Mutating a nanobody against a streptococcal bacteriocin transport accessory protein

The target is a putative bacteriocin transport accessory protein from Streptococcus, or possibly one domain of it. All structures and binding effects here are a prediction model's estimates, presumably reasonable but unmeasured.

Target sequence: MTRYEEAVSAFEPITVAQARERIASEAKFILFMGYPTCPFCQRFVPKLSVVAKEIDAKIAYINSQDWNQAEDIQAFRKRYGIATVPALFVAENGAAKVVCDSSLSLEDIEDFIS

Starting nanobody: QVQLQESGGGLVQPGGSLRLSCAASGFTSNIAYMSWVRQAPGEGREWVSSIAVSDGETYYDDSVKGRFTIARDNVKNTLYLLMDSLKSDDTAVYYCTTMVRVGRRKIHDDVWGQGTQVTVSS

Residues are numbered sequentially along each chain, not by an antibody scheme. The nanobody's CDR3 lies along a target strand, where its His108 and Asp110 form backbone hydrogen bonds with target Val98 and Ala96, and its Ile107 rests against target Val99 and Phe112. On the target's helical surface, binder Tyr33 meets Lys78, binder Ser35 and Trp47 meet Arg79, and binder Met99 meets Tyr80, while binder Tyr59 hydrogen-bonds to Gln74.

Each variant is built on the baseline, the best design so far, and compared with it. Mutations are always in the binder.

1. Tyr33Phe, in CDR1, gives a far poorer predicted binder. The tyrosine lies against target Lys78, whereas with phenylalanine the nanobody cannot be placed reliably. Only a hydroxyl is removed, and the contacts do not explain why that matters so much.

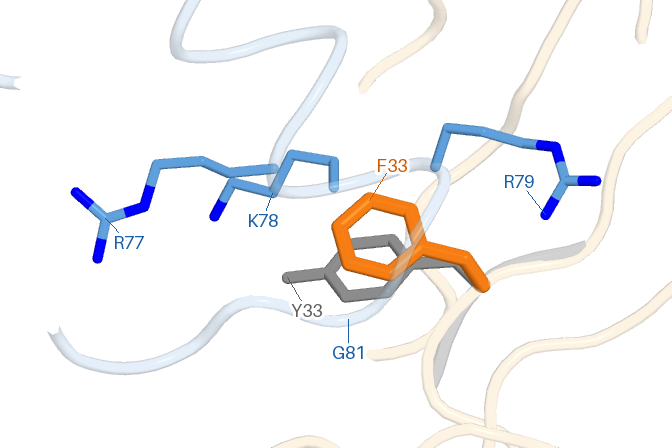
Tyr33Phe overlaid on the earlier pose, with the old side chain in gray, the new one in orange and target Arg77, Lys78, Arg79 and Gly81 in blue. Throughout, dashed lines are the polar contacts of just the one model drawn; only those that persist from model to model count as bonds in the text.

2. With Asp109Pro in CDR3, predicted affinity decreases sharply. The aspartate only grazes target Ala96 and Lys97, yet the variant has no dependable binding mode. Proline restricts the backbone and lacks an amide hydrogen, so it may disturb the strand pairing on either side.

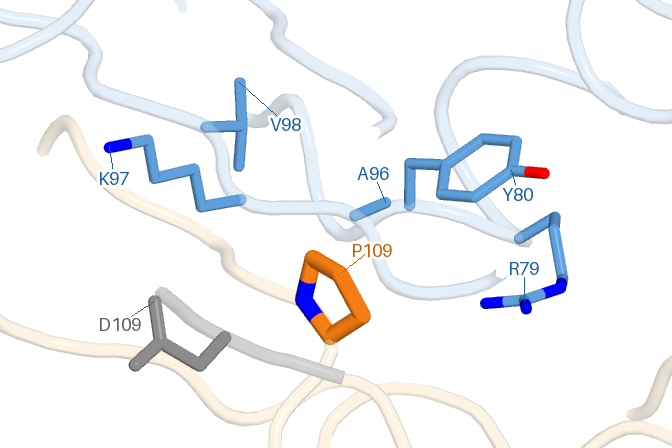
Asp109Pro overlaid on the earlier pose, near target Ala96, Lys97 and Val98.

3. Ile107Ala, also in CDR3, is predicted to bind worse. Isoleucine covers target Val99 and Phe112, and with alanine the pose becomes uncertain. A lone methyl group is probably too small for this hydrophobic patch.

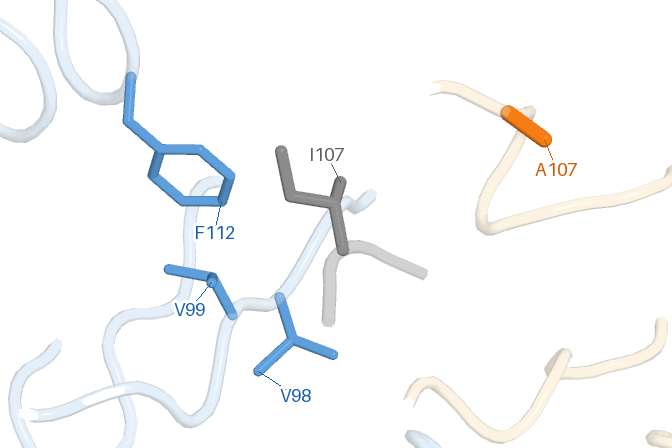
Ile107Ala overlaid on the earlier pose, with target Val98, Val99 and Phe112.

4. His108Leu makes the modelled interaction stronger and enters the baseline. This CDR3 residue keeps its backbone hydrogen bond with target Val98 and now also packs against that valine and target Gly81. An aliphatic side chain seems to suit this nonpolar spot better than a polar ring.

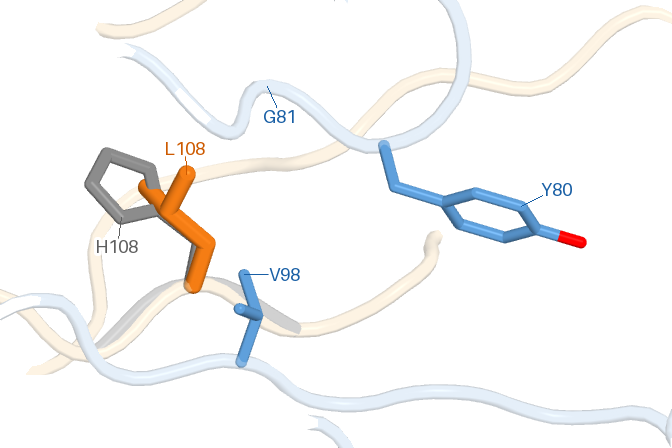
His108Leu beside target Tyr80, Gly81 and Val98.

5. Asp109Thr is a far better predicted binder and is carried forward. Where aspartate only brushes the target strand, threonine settles against its Lys97. Beta-branched residues favor extended backbones, so threonine may support the pairing that proline is likely to disrupt.

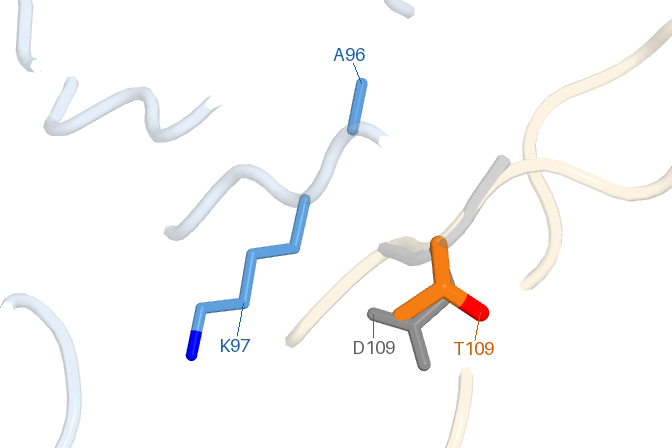
Asp109Thr next to target Ala96 and Lys97.

6. Ala52Met, in CDR2, is computed to be unfavorable, and the baseline stays as it is. Alanine makes no consistent target contact, and methionine only just reaches target Lys78. Framework Arg45 gains a hydrogen bond to the backbone of target Gly94, so the contacts offer no clear reason for the decline.

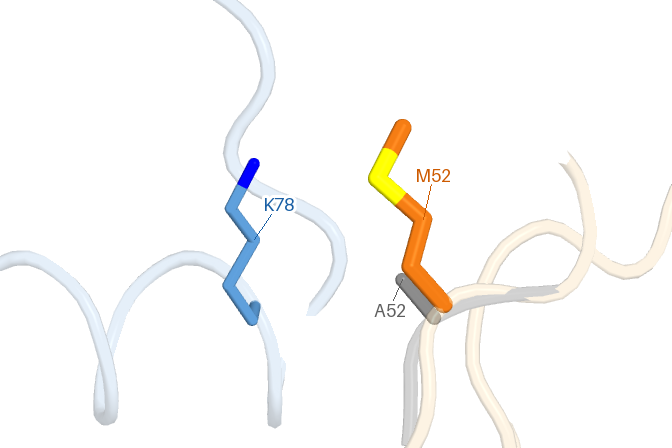
Ala52Met with target Lys78.

7. Glu57His, in CDR2, makes the modelled interaction much weaker. Glutamate lightly touches target Gln74, while histidine has no lasting contact. The nanobody shifts: its Tyr33 leaves target Lys78, its Trp47 leaves target Arg20, and its Tyr59 loses the hydrogen bond to target Gln74. The negative charge may help orient the binder on this basic surface.

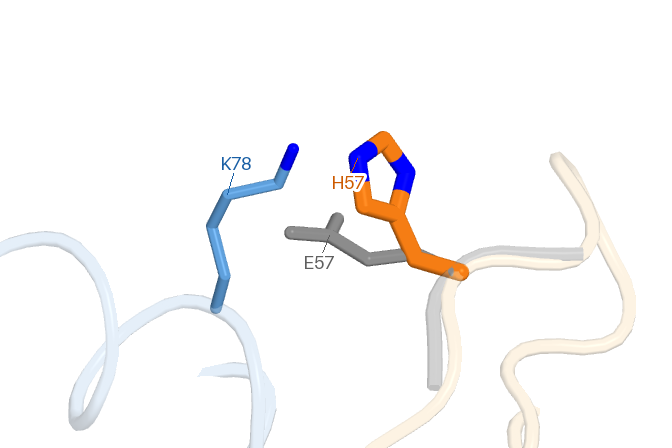
Glu57His near target Lys78, with the earlier binder overlaid on the new pose.

8. Predicted affinity decreases with Thr97Glu, at the base of CDR3. A marginal contact with target Arg79 becomes a salt bridge, but the pairing may not repay the cost of stripping water from a carboxylate.

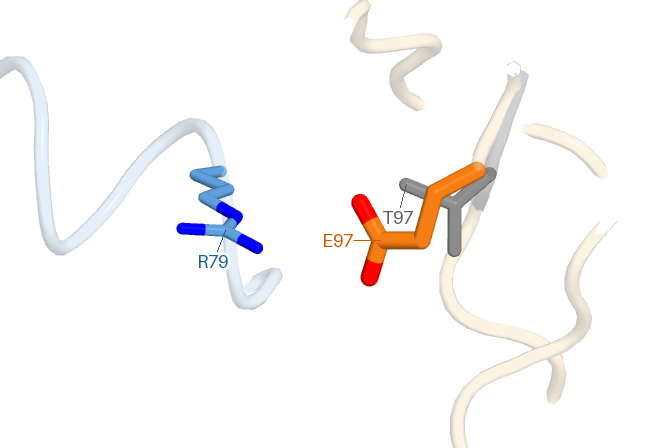
Thr97Glu with target Arg79.

9. Ser50Trp, in CDR2, is predicted to bind far worse. Serine sits just within reach of target Arg79, and tryptophan leaves no convincing pose. There is probably too little room for an indole ring against the helix.

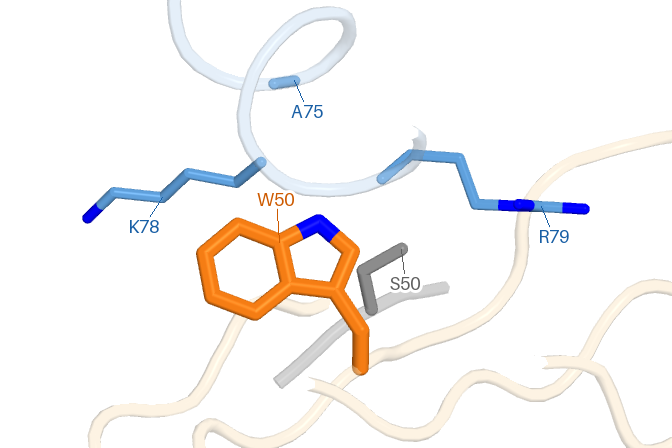
Ser50Trp with target Ala75, Lys78 and Arg79.

10. Tyr33Thr increases predicted affinity and joins the baseline. The ring's packing against target Lys78 and Gly81 gives way to a hydrogen bond with the backbone of target Arg79. Binder Ser35 also gains contact with that arginine, and binder Asp55 forms a salt bridge with target Lys78. The smaller residue may let its neighbors approach the helix more closely.

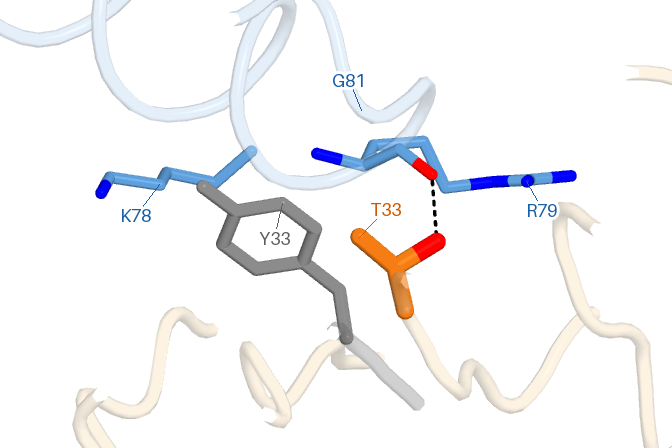
Tyr33Thr beside target Lys78, Arg79 and Gly81.

11. Thr33Val+Ala52Met is a better predicted binder, and both mutations are kept. Valine gives up the hydrogen bond and only skims target Lys78, Arg79 and Gly81, while methionine packs against the lysine that alanine hardly reaches. The binder also loses its Asp55 salt bridge and the packing of its Ser35 and Trp47 against target Arg79 and Arg20, respectively. Neither mutation can take sole credit, but since Ala52Met is unfavorable alongside Tyr33, its effect may depend on position 33.

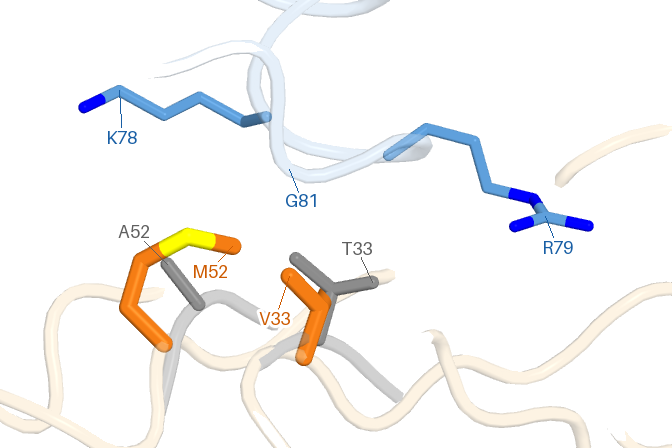
Thr33Val+Ala52Met with target Lys78, Arg79 and Gly81.

12. Met99Trp, in CDR3, is computed to be highly unfavorable. Methionine rests against target Tyr80, whereas the tryptophan variant cannot be docked with confidence. A slim, flexible chain probably fits where a rigid double ring cannot.

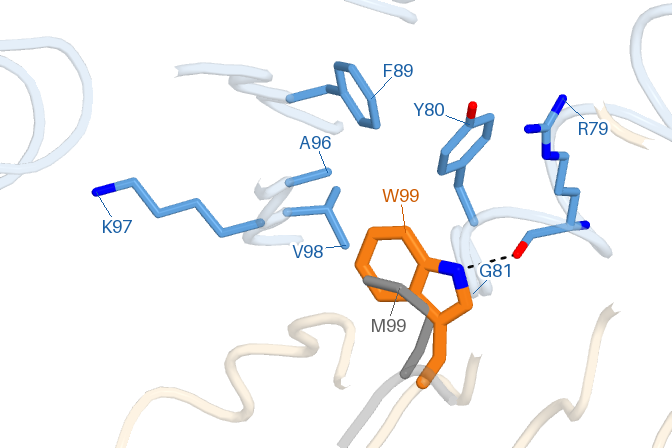
Met99Trp among target residues including Tyr80, Phe89 and Val98.

13. Ile107Leu leaves predicted affinity about the same, so isoleucine stays. Leucine keeps the contact with target Phe112 but loses target Val99, while binder Val33 gains packing against target Arg79. Together with the alanine result, this suggests that hydrophobic bulk matters more here than exact branching.

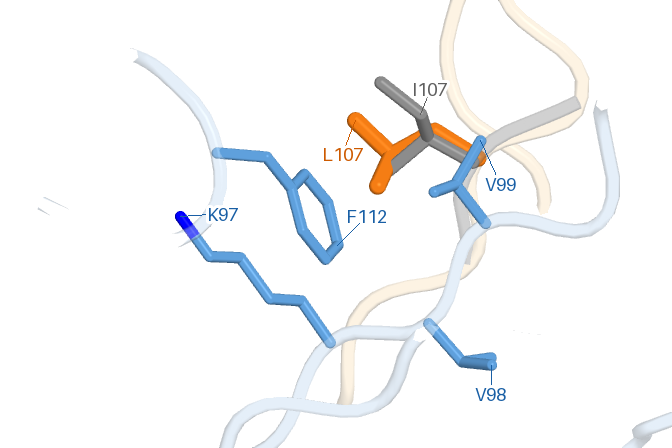
Ile107Leu near target Val99 and Phe112.

14. The modelled interaction gets weaker with Ser50Gln+Asp110Leu. Glutamine turns a faint contact with target Arg79 into a hydrogen bond. Leucine retains the backbone pairing with target Ala96 but loses aspartate's additional hydrogen bond to it and the packing against target Ala95. Elsewhere, binder Glu57 gains a salt bridge with target Lys78 and binder Trp112 a hydrogen bond to target Gly94, while binder Trp47 leaves target Ala75. Either mutation could be responsible for the decline.

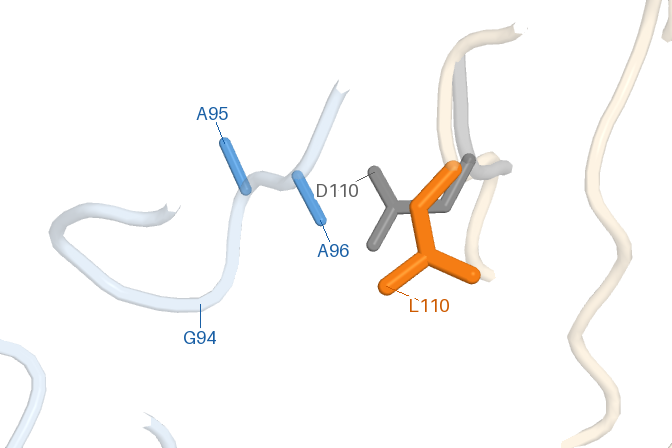
Asp110Leu beside target Gly94, Ala95 and Ala96.

15. Val33Ile is a much poorer predicted binder. Isoleucine presses against target Tyr80 and Gly81, where valine makes only glancing contacts. The extra carbon may crowd the end of the helix, though the contacts alone do not account for so large a drop.

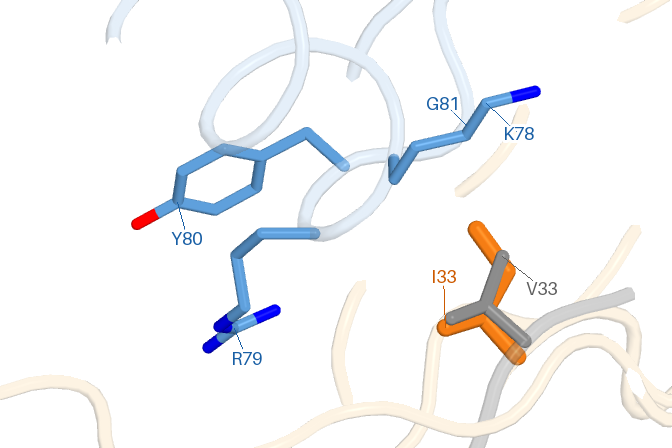
Val33Ile with target Lys78, Arg79, Tyr80 and Gly81.

16. With Ser35Asp+Ser50Leu, in CDR1 and CDR2, predicted affinity decreases steeply. Both serines lie at the fringe of target Arg79. Aspartate forms a salt bridge with it, and leucine packs against it and target Ala75. The nanobody shifts, gaining contacts that include target Arg20 and Glu71, but its Trp47 leaves target Arg79 and its Ile107 leaves target Val99 and Phe112. The local gains seem to come at the expense of CDR3's hydrophobic anchor.

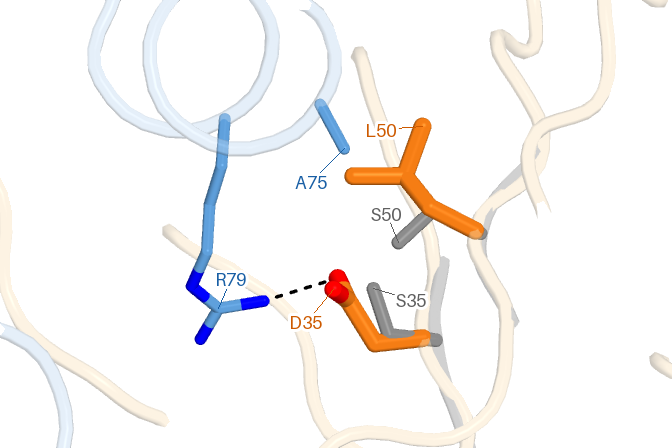
Ser35Asp+Ser50Leu near target Ala75 and Arg79, with the earlier binder overlaid on the new pose.

17. Ser35Tyr is predicted to bind much worse. Serine scarcely meets target Arg79, and with tyrosine no reliable pose emerges. As at binder position 50, a light contact apparently does not mean there is space for an aromatic ring.

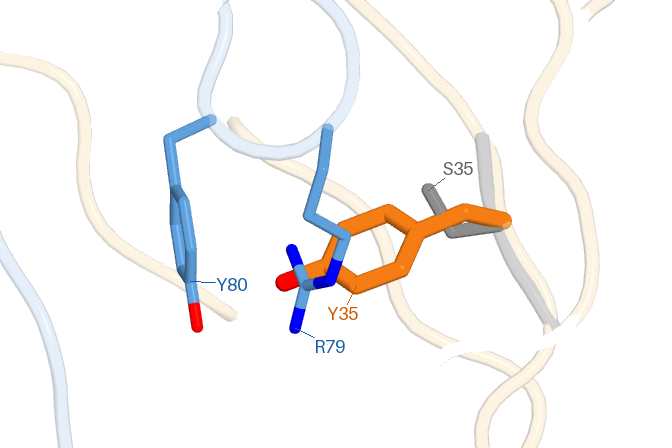
Ser35Tyr overlaid on the earlier pose, beside target Arg79 and Tyr80.

18. Met52Leu+Ile107Arg is computed to be unfavorable. Leucine lies against target Lys78 as methionine does. Arginine still meets target Phe112, but loses target Val99 and brings a positive charge close to target Lys97. Repulsion and poorer hydrophobic packing are plausible causes, although neither mutation is tested alone.

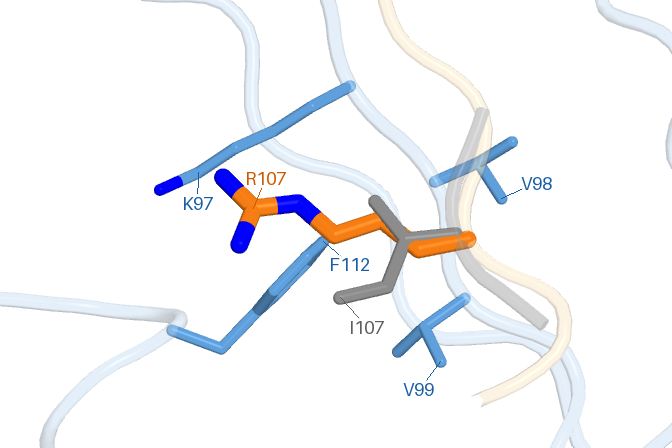
Ile107Arg with target Lys97, Val98, Val99 and Phe112.

The best design overall is variant 11, which carries Tyr33Val+Ala52Met+His108Leu+Asp109Thr relative to the start. It is a far better predicted binder than the starting nanobody, and its interface is modelled with confidence.

Final nanobody: QVQLQESGGGLVQPGGSLRLSCAASGFTSNIAVMSWVRQAPGEGREWVSSIMVSDGETYYDDSVKGRFTIARDNVKNTLYLLMDSLKSDDTAVYYCTTMVRVGRRKILTDVWGQGTQVTVSS

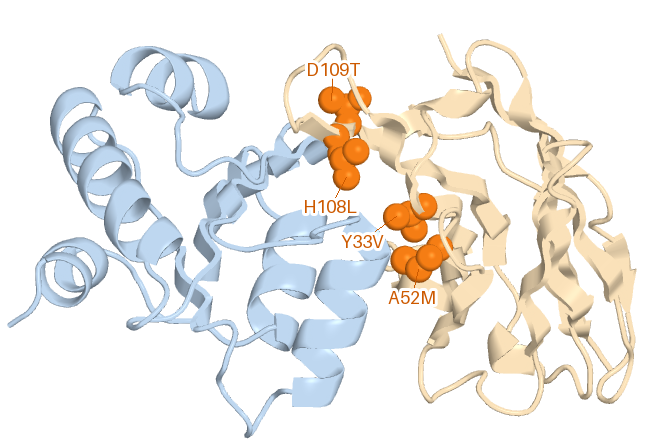
The whole final complex, with the target in pale blue, the binder in pale orange and the side chains that differ from the start as orange spheres.

Against this target, the predictions favor a CDR3 that pairs with the target strand through the backbone of binder positions 108 and 110. They prefer leucine at 108, threonine at 109 and isoleucine or leucine at 107, over target Phe112. Binder Asp110 is retained, with its additional hydrogen bond to target Ala96. Proline at 109 and alanine at 107 are disfavored, as is probably a positive charge near target Lys97.

Along the helix, the favored design places binder Trp47 on target Ala75 and Arg79, binder Tyr59 on target Gln74 and Lys78, and the flexible binder Met99 on target Tyr80. Binder position 33 does best with a compact residue, either threonine or, better still, valine combined with Met52 against target Lys78. The predictions also favor keeping binder Glu57, Ser35 and Ser50, and avoiding phenylalanine or isoleucine at 33 and large rings at 35, 50 and 99. Target Arg79 calls for caution, since both variants that introduce an acidic partner for it gain the salt bridge and are still predicted to bind worse.